User: I have two sequences to work from.
Target, the bacteriocin immunity protein from Streptococcus cuniculipharyngis: MCLTIDKEDKLMTEQENIRQVLADPKVQAKPKLSQLFSVALTRLDTEQASQVMPSLMYDISLYLTLNHYTAPKSVLDFAQTYQKTYHQARGIGSALRMLAQSLTSLK
Starting binder, a nanobody: EVQLVESGGGLVQAGGSLRLSCAASGSISSINNAGWYRQAPGKQRVVVASILIGDITLYSNSVKGRFTISRDNAKNTVYLQMNSLKPEDTAVYYCWLYDSSDNEYWGQGTQVTVSS

Folding the sequences together gives this model.
């Protein structure tokens, strides 16, 4: 969780950043894209960011691959913000789960 | 062609309330994302409120705490409850939605006029 600072240079939480993406009219115009963020926001009510954010980042990666690496700027900025923090937060169990999902999709 | 039909606009004194409704003129799939924007004379269209899949609601800062967006998916209808209205809320209000088949729909607009 990012800390809030009293100055105008505030750090935003994952929830605040997700809501900012959802506020983008270009994202709202693409319900399948907005749904990725809406589901993640709902999960963050009850789950830790370390569990939710890697799934969201994976879903964004898949969206980009399927959509010729095209997305609203707010989504690309979001991905850039969290790429290092959550791209590399996978454990061994997460890697095996992702591999299993890939093999299932190929069927 | 299916279009959204807004209702509930009109003239109201400052401090008053209005409830806008937005419904399709024909059959549509269930609502995924919907919202309202407004355009005051001589100004650009601005976002007012949105309701998204999962019932996530979003409001512009100028209307937070005063306006409430909601929907009734059984009736394929979107609502905007507007309380504590101010003269700067005067505008044409337009609804929009995207249904579960990715179809986009727009309304013709309804005038809201708030007198001082």
């Amino acid at each position: 969780m990012c800390l809030t600072i009293d100055k105008e240079d505030k750090l935003m939480t994952e929830q605040e950043n997700i809501r900012q993406v959802l506020a983008d009219p270009k994202v709202q115009a693409k319900p399948k894209l907005s749904q990725l963020f809406s589901v993640a926001l709902t999960r963050l009510d009850t789950e830790q960011a370390s569990q939710v954010m890697p799934s969201l980042m994976y879903d964004i990666s898949l969206y980009l691959t399927l959509n010729h690496y095209t997305a609203p700027k707010s989504v690309l900025d979001f991905a850039q913000t969290y790429q290092k923090t959550y791209h590399q937060a996978r454990g061994i169990g997460s890697a095996l789960r992702m591999l299993a999902q890939s093999l299932t999709s190929l069927k | 062609e299916v279009q959204l039909v807004e209702s509930g606009g009109g003239l109201v004194q400052a401090g008053g309330s209005l409830r806008l409704s937005c419904a399709a003129s024909g059959s549509i799939s269930s609502i995924n994302n919907a919202g309202w924007y407004r355009q005051a004379p001589g100004k650009q269209r601005v976002v007012v409120a949105s309701i998204l899949i999962g019932d996530i609601t979003l409001y512009s800062n100028s209307v937070k705490g005063r306006f409430t967006i909601s929907r009734d998916n059984a009736k394929n209808t979107v609502y905007l409850q507007m309380n504590s209205l101010k003269p700067e809320d005067t505008a044409v209000y337009y609804c929009w939605l995207y249904d579960s088949s990715d179809n986009e729909y727009w309304g013709q607009g309804t005038q809201v006029t708030v007198s001082s």
Where do they meet?

Model: Mostly on helical stretches of the target, between Arg19 and Thr42. Numbering simply runs along each chain as shown. In the modelled complex, the binder's first loop (CDR1) places Asn32 and Asn33 by target Pro31, and Asn33 also hydrogen-bonds to Ser34 and the backbone of Gln28. In CDR2, Ser50 hydrogen-bonds to Gln28, Leu52 and Leu58 cover Leu22, Ile53 meets Pro31 and Gln35, and Ile56 meets Ser38 and Leu41. In CDR3, Trp96 lies on Gln28, Tyr98 on Ala29 and Pro31, and Asp102 pairs with Lys32. All structures and outcomes here are computed by a prediction model, with no laboratory confirmation, so real binding is unknown.

User: Then take the starting design as the parent. Is Asp102Pro, in CDR3, predicted to hurt binding?

Model: Yes, it is predicted to hurt binding, so the parent stays. Asp102 forms a salt bridge with target Lys32, while Pro102 has no steady contact with the target. Proline carries no charge to offer the lysine, which may be part of the cost.

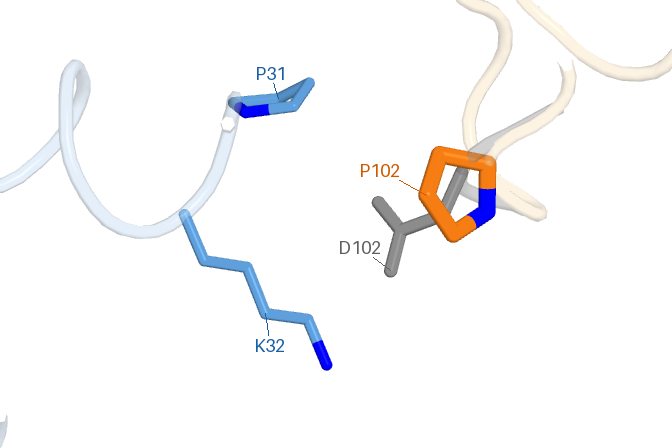
Asp102Pro near target Pro31 and Lys32, with the old side chain gray, the new one orange and the target's residues blue. These views use one predicted model apiece and draw its polar contacts as dashes; a bond that most other predictions lack is treated as absent in the text.

User: If Tyr98Val were made, also in CDR3, would the binder be expected to lose grip on the target?

Model: No, its predicted grip tightens, and this variant becomes the parent. Val98 still rests on target Ala29 and Pro31, as Tyr98 did. Nearby, binder Trp96 now reaches Ala29 too, although the backbone hydrogen bond from Ile53 to Ser38 disappears. A smaller, nonpolar side chain probably suits this small, mostly nonpolar patch.

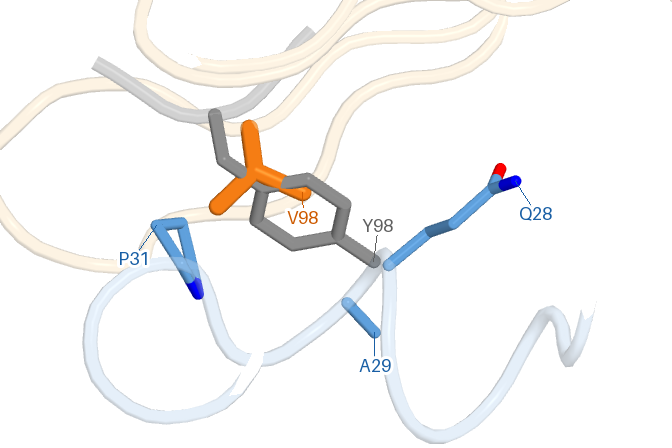
Tyr98Val beside target Gln28, Ala29 and Pro31.

User: Back to position 102. Claim: the Asp102Thr variant and the new parent are predicted to bind about equally. True or false?

Model: True, about equally, so the parent is kept. In this parent Asp102 no longer shows its salt bridge and only grazes target Pro31. Thr102 grazes it as well, and the Ile53 backbone bond to Ser38 returns. With so little contact at stake, the replacement probably has little to disturb.

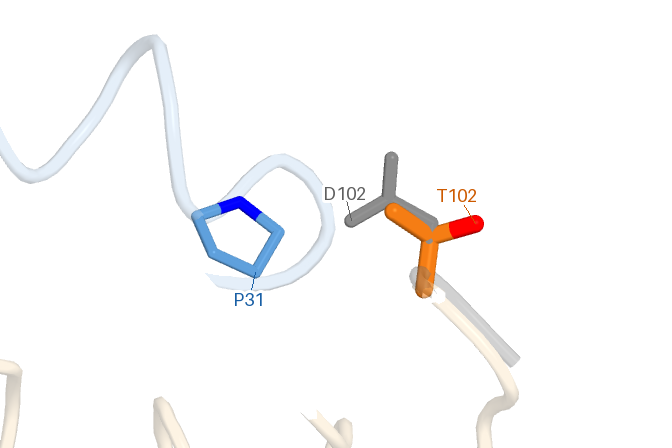
Asp102Thr beside target Pro31.

User: Briefly: Ser50Ala, in CDR2, and predicted binding?

Model: Impairs it; the parent stands. Ser50 hydrogen-bonds to target Gln28. Alanine's side chain cannot form that bond, a likely contributor to the loss. The model also docks the variant differently, with Ala50 against target Leu62, so the two interfaces can't be compared contact by contact.

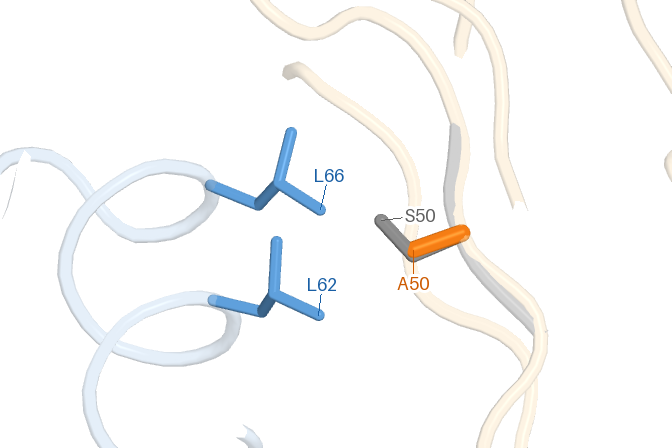
Ser50Ala near target Leu62 and Leu66, with the old binder laid onto the new pose.

User: Does Ile56Pro, further along CDR2, represent a predicted improvement?

Model: No, a regression, and it is not carried forward. Ile56 sits against target Leu41, whereas Pro56 makes only marginal contact with Ser38. The pose moves somewhat, and the neighbouring Thr57 loses its backbone hydrogen bond to Arg19. Proline's smaller side chain may not fill the space isoleucine did.

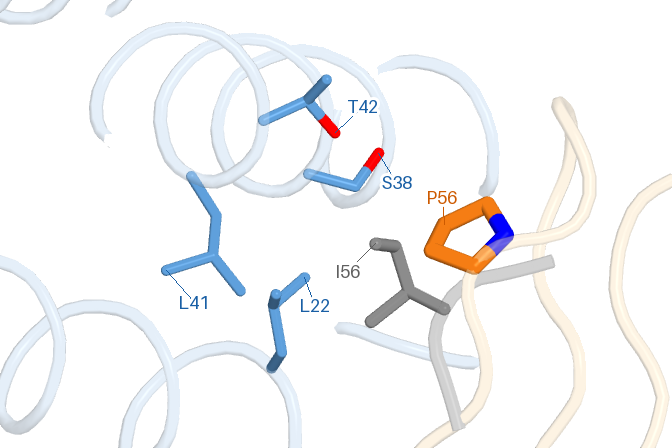
Ile56Pro near target Leu22, Ser38, Leu41 and Thr42.

User: Perhaps a closer relative, then. Is Ile56Leu predicted to hurt binding?

Model: Yes, it is predicted to hurt binding, and the parent remains. This is less obvious, because Leu56 keeps the contact with target Leu41 and adds Ser38. What goes missing is again Thr57's backbone bond to Arg19. Leucine is as greasy as isoleucine but branches differently, so shape may matter here.

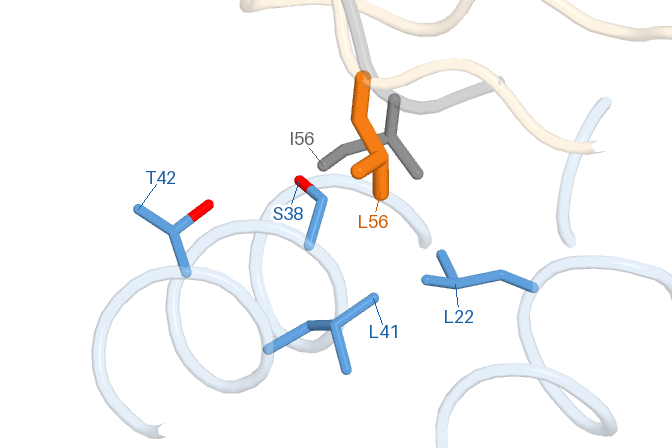
Ile56Leu near target Leu22, Ser38, Leu41 and Thr42.

User: If Asp102Tyr were made, would the binder be expected to lose grip?

Model: Yes, its predicted grip loosens, so the parent is unchanged. Asp102 only skims target Pro31, but with tyrosine the model moves the binder to another pose. There Tyr102 hydrogen-bonds to the backbone of Gln51 and lies against Pro54, Ser55 and Ile92. The large aromatic ring may be hard to house in the original arrangement.

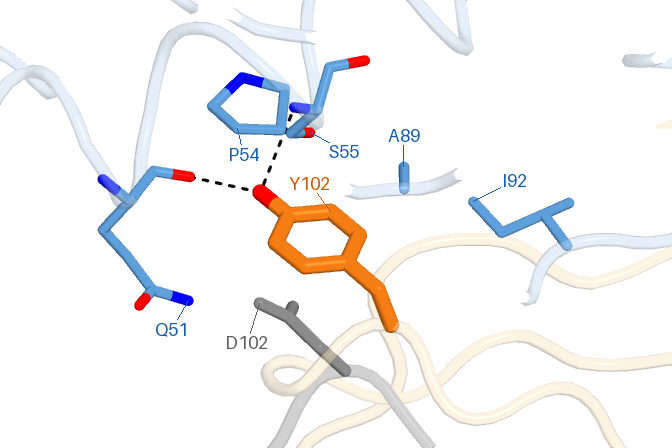
Asp102Tyr near target Gln51, Pro54, Ser55, Ala89 and Ile92, with the old binder laid onto the new pose.

User: Now CDR1. Claim: the Asn33Thr variant and the parent are predicted to bind about equally. True or false?

Model: False; the variant is predicted to bind far worse, and the parent holds. The Asn33 side chain hydrogen-bonds to target Ser34 and to the backbone of Gln28, and it also touches Pro31. For Thr33 the model settles on no reliable pose, so there are no new contacts to read. Threonine is shorter and lacks asparagine's amide, so it probably can't replace both bonds.

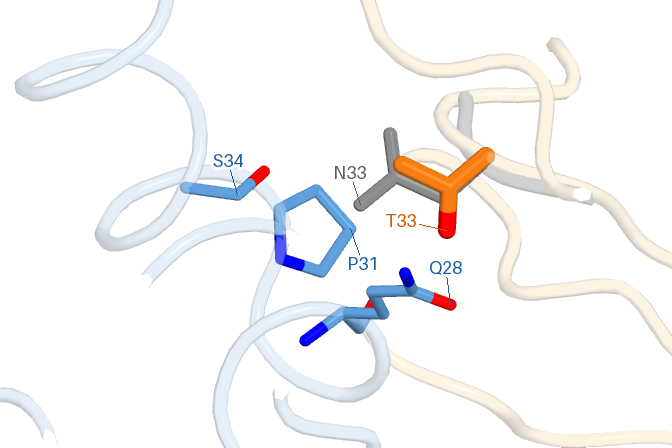
Asn33Thr near target Gln28, Pro31 and Ser34, with the variant laid onto the earlier design's pose.

User: Briefly: Ile56Arg and predicted binding?

Model: Impairs it, by a wide margin; the parent stays. Yet Arg56 looks busy: it hydrogen-bonds to target Ser38, side chain and backbone, and to Thr42, and still touches Leu41. The pose shifts and Thr57's backbone bond to Arg19 is lost. Burying a charge near Leu41 may cost more than the new bonds return.

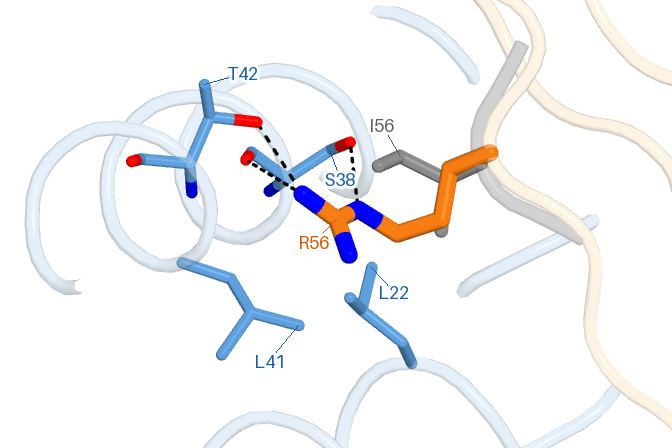
Ile56Arg near target Leu22, Ser38, Leu41 and Thr42, with the old binder laid onto the new pose.

User: Does Asn33Leu represent a predicted improvement?

Model: No, a large regression, and the parent is retained. Asn33 has the same role as before, bonding to target Gln28 and Ser34 and touching Pro31. The model can't place the leucine variant with confidence. Leucine is close to asparagine in size but cannot hydrogen-bond through its side chain, which probably matters.

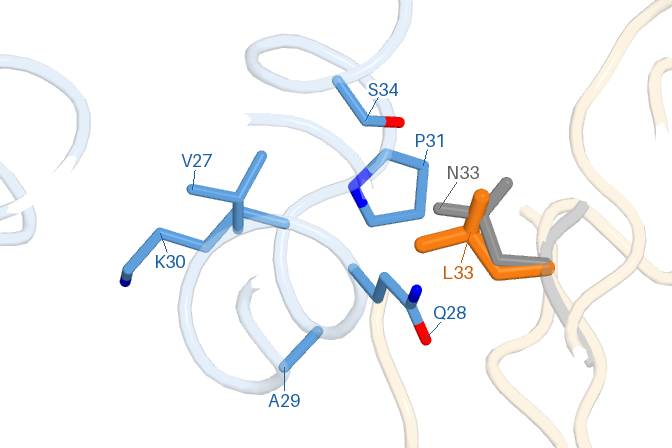
Asn33Leu near target Val27, Gln28, Ala29, Lys30, Pro31 and Ser34, with the variant laid onto the earlier design's pose.

User: Is Leu52Gln, in CDR2, predicted to hurt binding?

Model: Yes, it is predicted to hurt binding badly, so the parent goes on. Leu52 nestles against target Leu22 and Gln28. The glutamine variant yields no trustworthy pose and thus no contacts to compare. A polar side chain is likely a poor partner for Leu22.

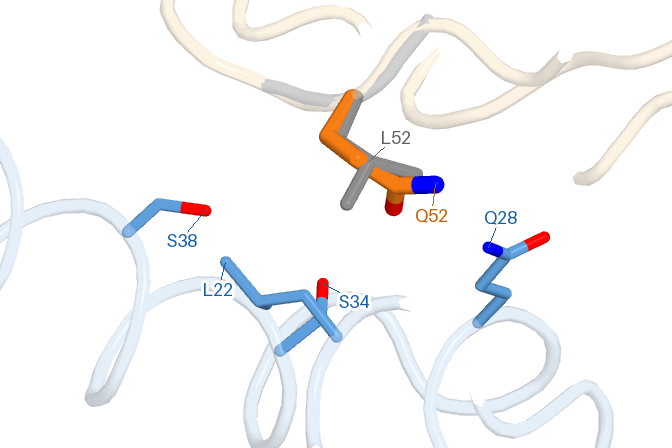
Leu52Gln near target Leu22, Gln28, Ser34 and Ser38, with the variant laid onto the earlier design's pose.

User: If Leu58Lys were made, at the far side of CDR2, would the binder be expected to lose grip?

Model: Yes, its predicted grip loosens greatly, and the parent is kept. Leu58 lies over target Arg19 and Leu22. With lysine, the predicted complex is too uncertain to interpret. A positive charge is probably unwelcome beside Arg19, which is positive itself, and beside greasy Leu22.

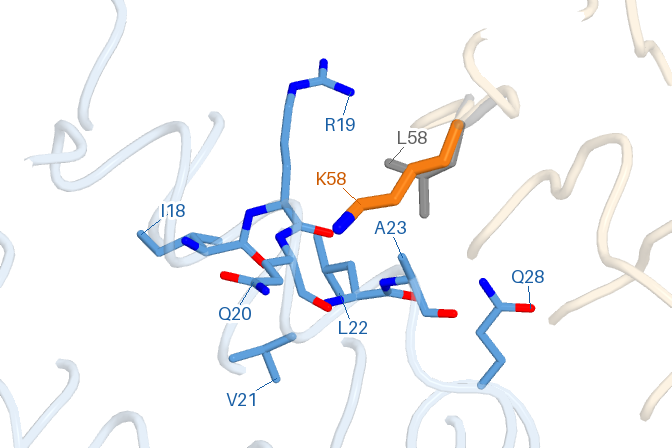
Leu58Lys near target Ile18, Arg19, Gln20, Val21, Leu22, Ala23 and Gln28, with the variant laid onto the earlier design's pose.

User: Claim: the Leu58Ile variant and the parent are predicted to bind about equally. True or false?

Model: False; the variant is predicted to bind better and becomes the parent. Ile58 keeps target Leu22, drops Arg19 and picks up Ala23. The side chain stays nonpolar, and its different branching may fit these two residues better.

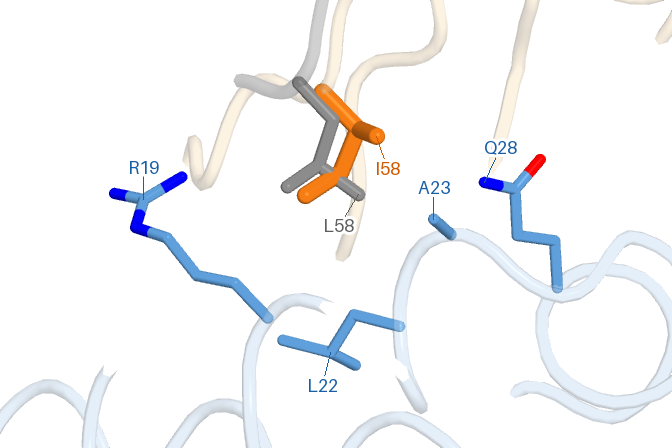
Leu58Ile near target Arg19, Leu22, Ala23 and Gln28.

User: Briefly: Asp102Leu and predicted binding?

Model: Impairs it severely; the parent is not replaced. Asp102 lightly touches target Pro31 and Lys32, but the leucine variant is docked elsewhere, with Leu102 against Pro54 and Arg90. A greasy side chain may suit this polar edge poorly. Lost charge alone is a weak explanation, since uncharged threonine was tolerated here.

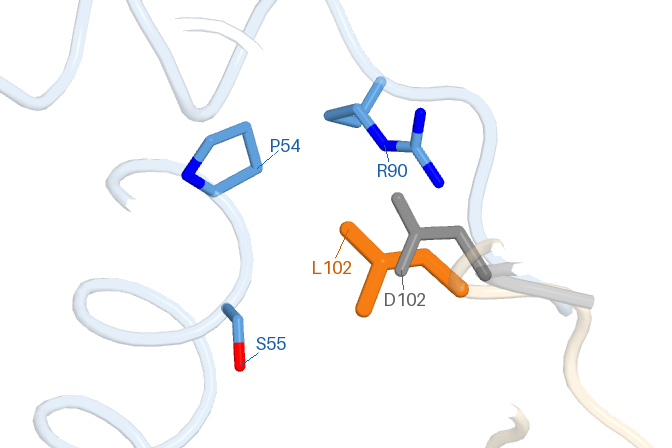
Asp102Leu near target Pro54, Ser55 and Arg90, with the old binder laid onto the new pose.

User: Does Ser50Arg represent a predicted improvement?

Model: No, a large regression, so the parent is untouched. Ser50 holds its hydrogen bond to target Gln28, and the arginine variant gives no dependable pose. Arginine is far larger than serine and charged, so it probably doesn't fit where the small side chain sat.

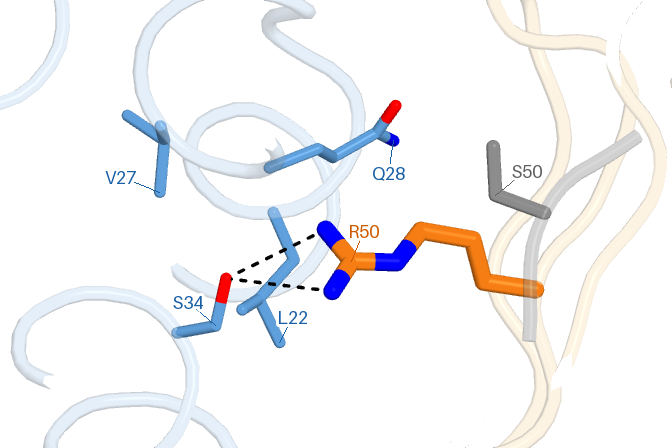
Ser50Arg near target Leu22, Val27, Gln28 and Ser34.

User: Is Ile53Ser, in the middle of CDR2, predicted to hurt binding?

Model: No, it is predicted to help, and the variant becomes the parent. Ile53 rests on target Pro31 and Gln35. Ser53 gives up both contacts and hydrogen-bonds to Ser38 instead. A small polar side chain may be better matched to the polar residues here.

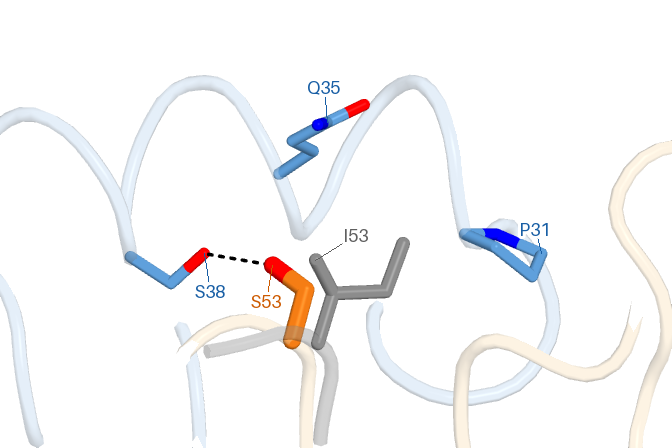
Ile53Ser near target Pro31, Gln35 and Ser38.

User: If Asn33Tyr were made, would the binder be expected to lose grip?

Model: Yes, its predicted grip loosens greatly, and the parent stays. Asn33 still bonds to target Gln28 and Ser34 and touches Pro31, while the tyrosine variant has no pose worth trusting. Tyrosine can hydrogen-bond, but it is much bulkier and probably can't occupy asparagine's place.

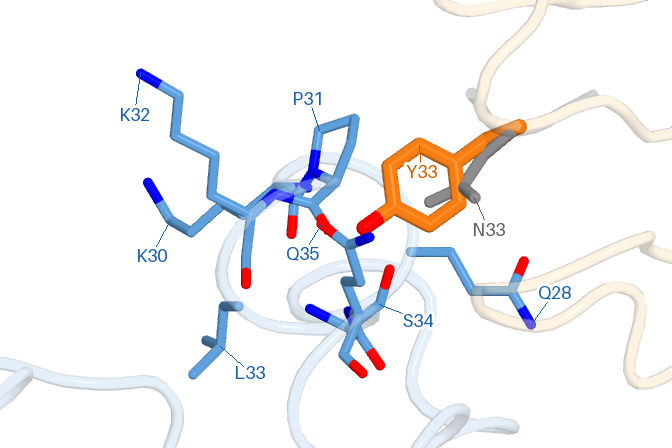
Asn33Tyr near target Gln28, Lys30, Pro31, Lys32, Leu33, Ser34 and Gln35, with the variant laid onto the earlier design's pose.

User: So which design ends up best?

Model: The one carrying Tyr98Val, Leu58Ile and Ile53Ser, predicted to bind far better than the starting design, in a pose the model is confident about.
Final design: EVQLVESGGGLVQAGGSLRLSCAASGSISSINNAGWYRQAPGKQRVVVASILSGDITIYSNSVKGRFTISRDNAKNTVYLQMNSLKPEDTAVYYCWLVDSSDNEYWGQGTQVTVSS

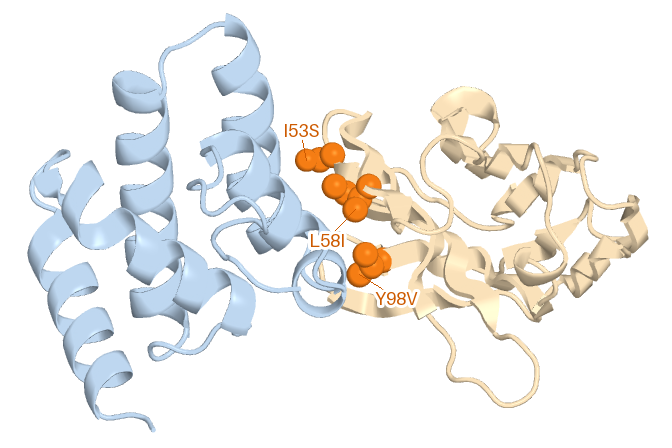
The whole final complex, with the target pale blue, the binder pale orange and the side chains that differ from the start as orange spheres.

User: What does this target want from a binder?

Model: The predictions favor a few polar anchors set among snug, nonpolar contacts. Asn33 looks least replaceable: threonine, leucine and tyrosine all fare far worse, so keep its size and its amide facing target Gln28 and Ser34. Position 50 favors small serine, which bonds to Gln28; alanine is worse and arginine much worse.

Around target Leu22, keep binder positions 52 and 58 nonpolar. Leucine serves at 52, where only glutamine was tried, and isoleucine beats leucine at 58. Position 56, near Leu41, favors isoleucine over proline, leucine and especially arginine, whose extra hydrogen bonds didn't rescue it. At 53, by contrast, serine beats isoleucine, so greasier isn't always better. At 98, compact valine beats tyrosine against Ala29 and Pro31.

Position 102 accepts aspartate or threonine about equally, but proline, tyrosine and leucine all score worse; the reason is less clear, as its contacts are slight in most parents. Avoid charge or bulk where small or greasy side chains sit. Asn32, Thr57 and Trp96 also touch the target but were never varied, so their importance remains open.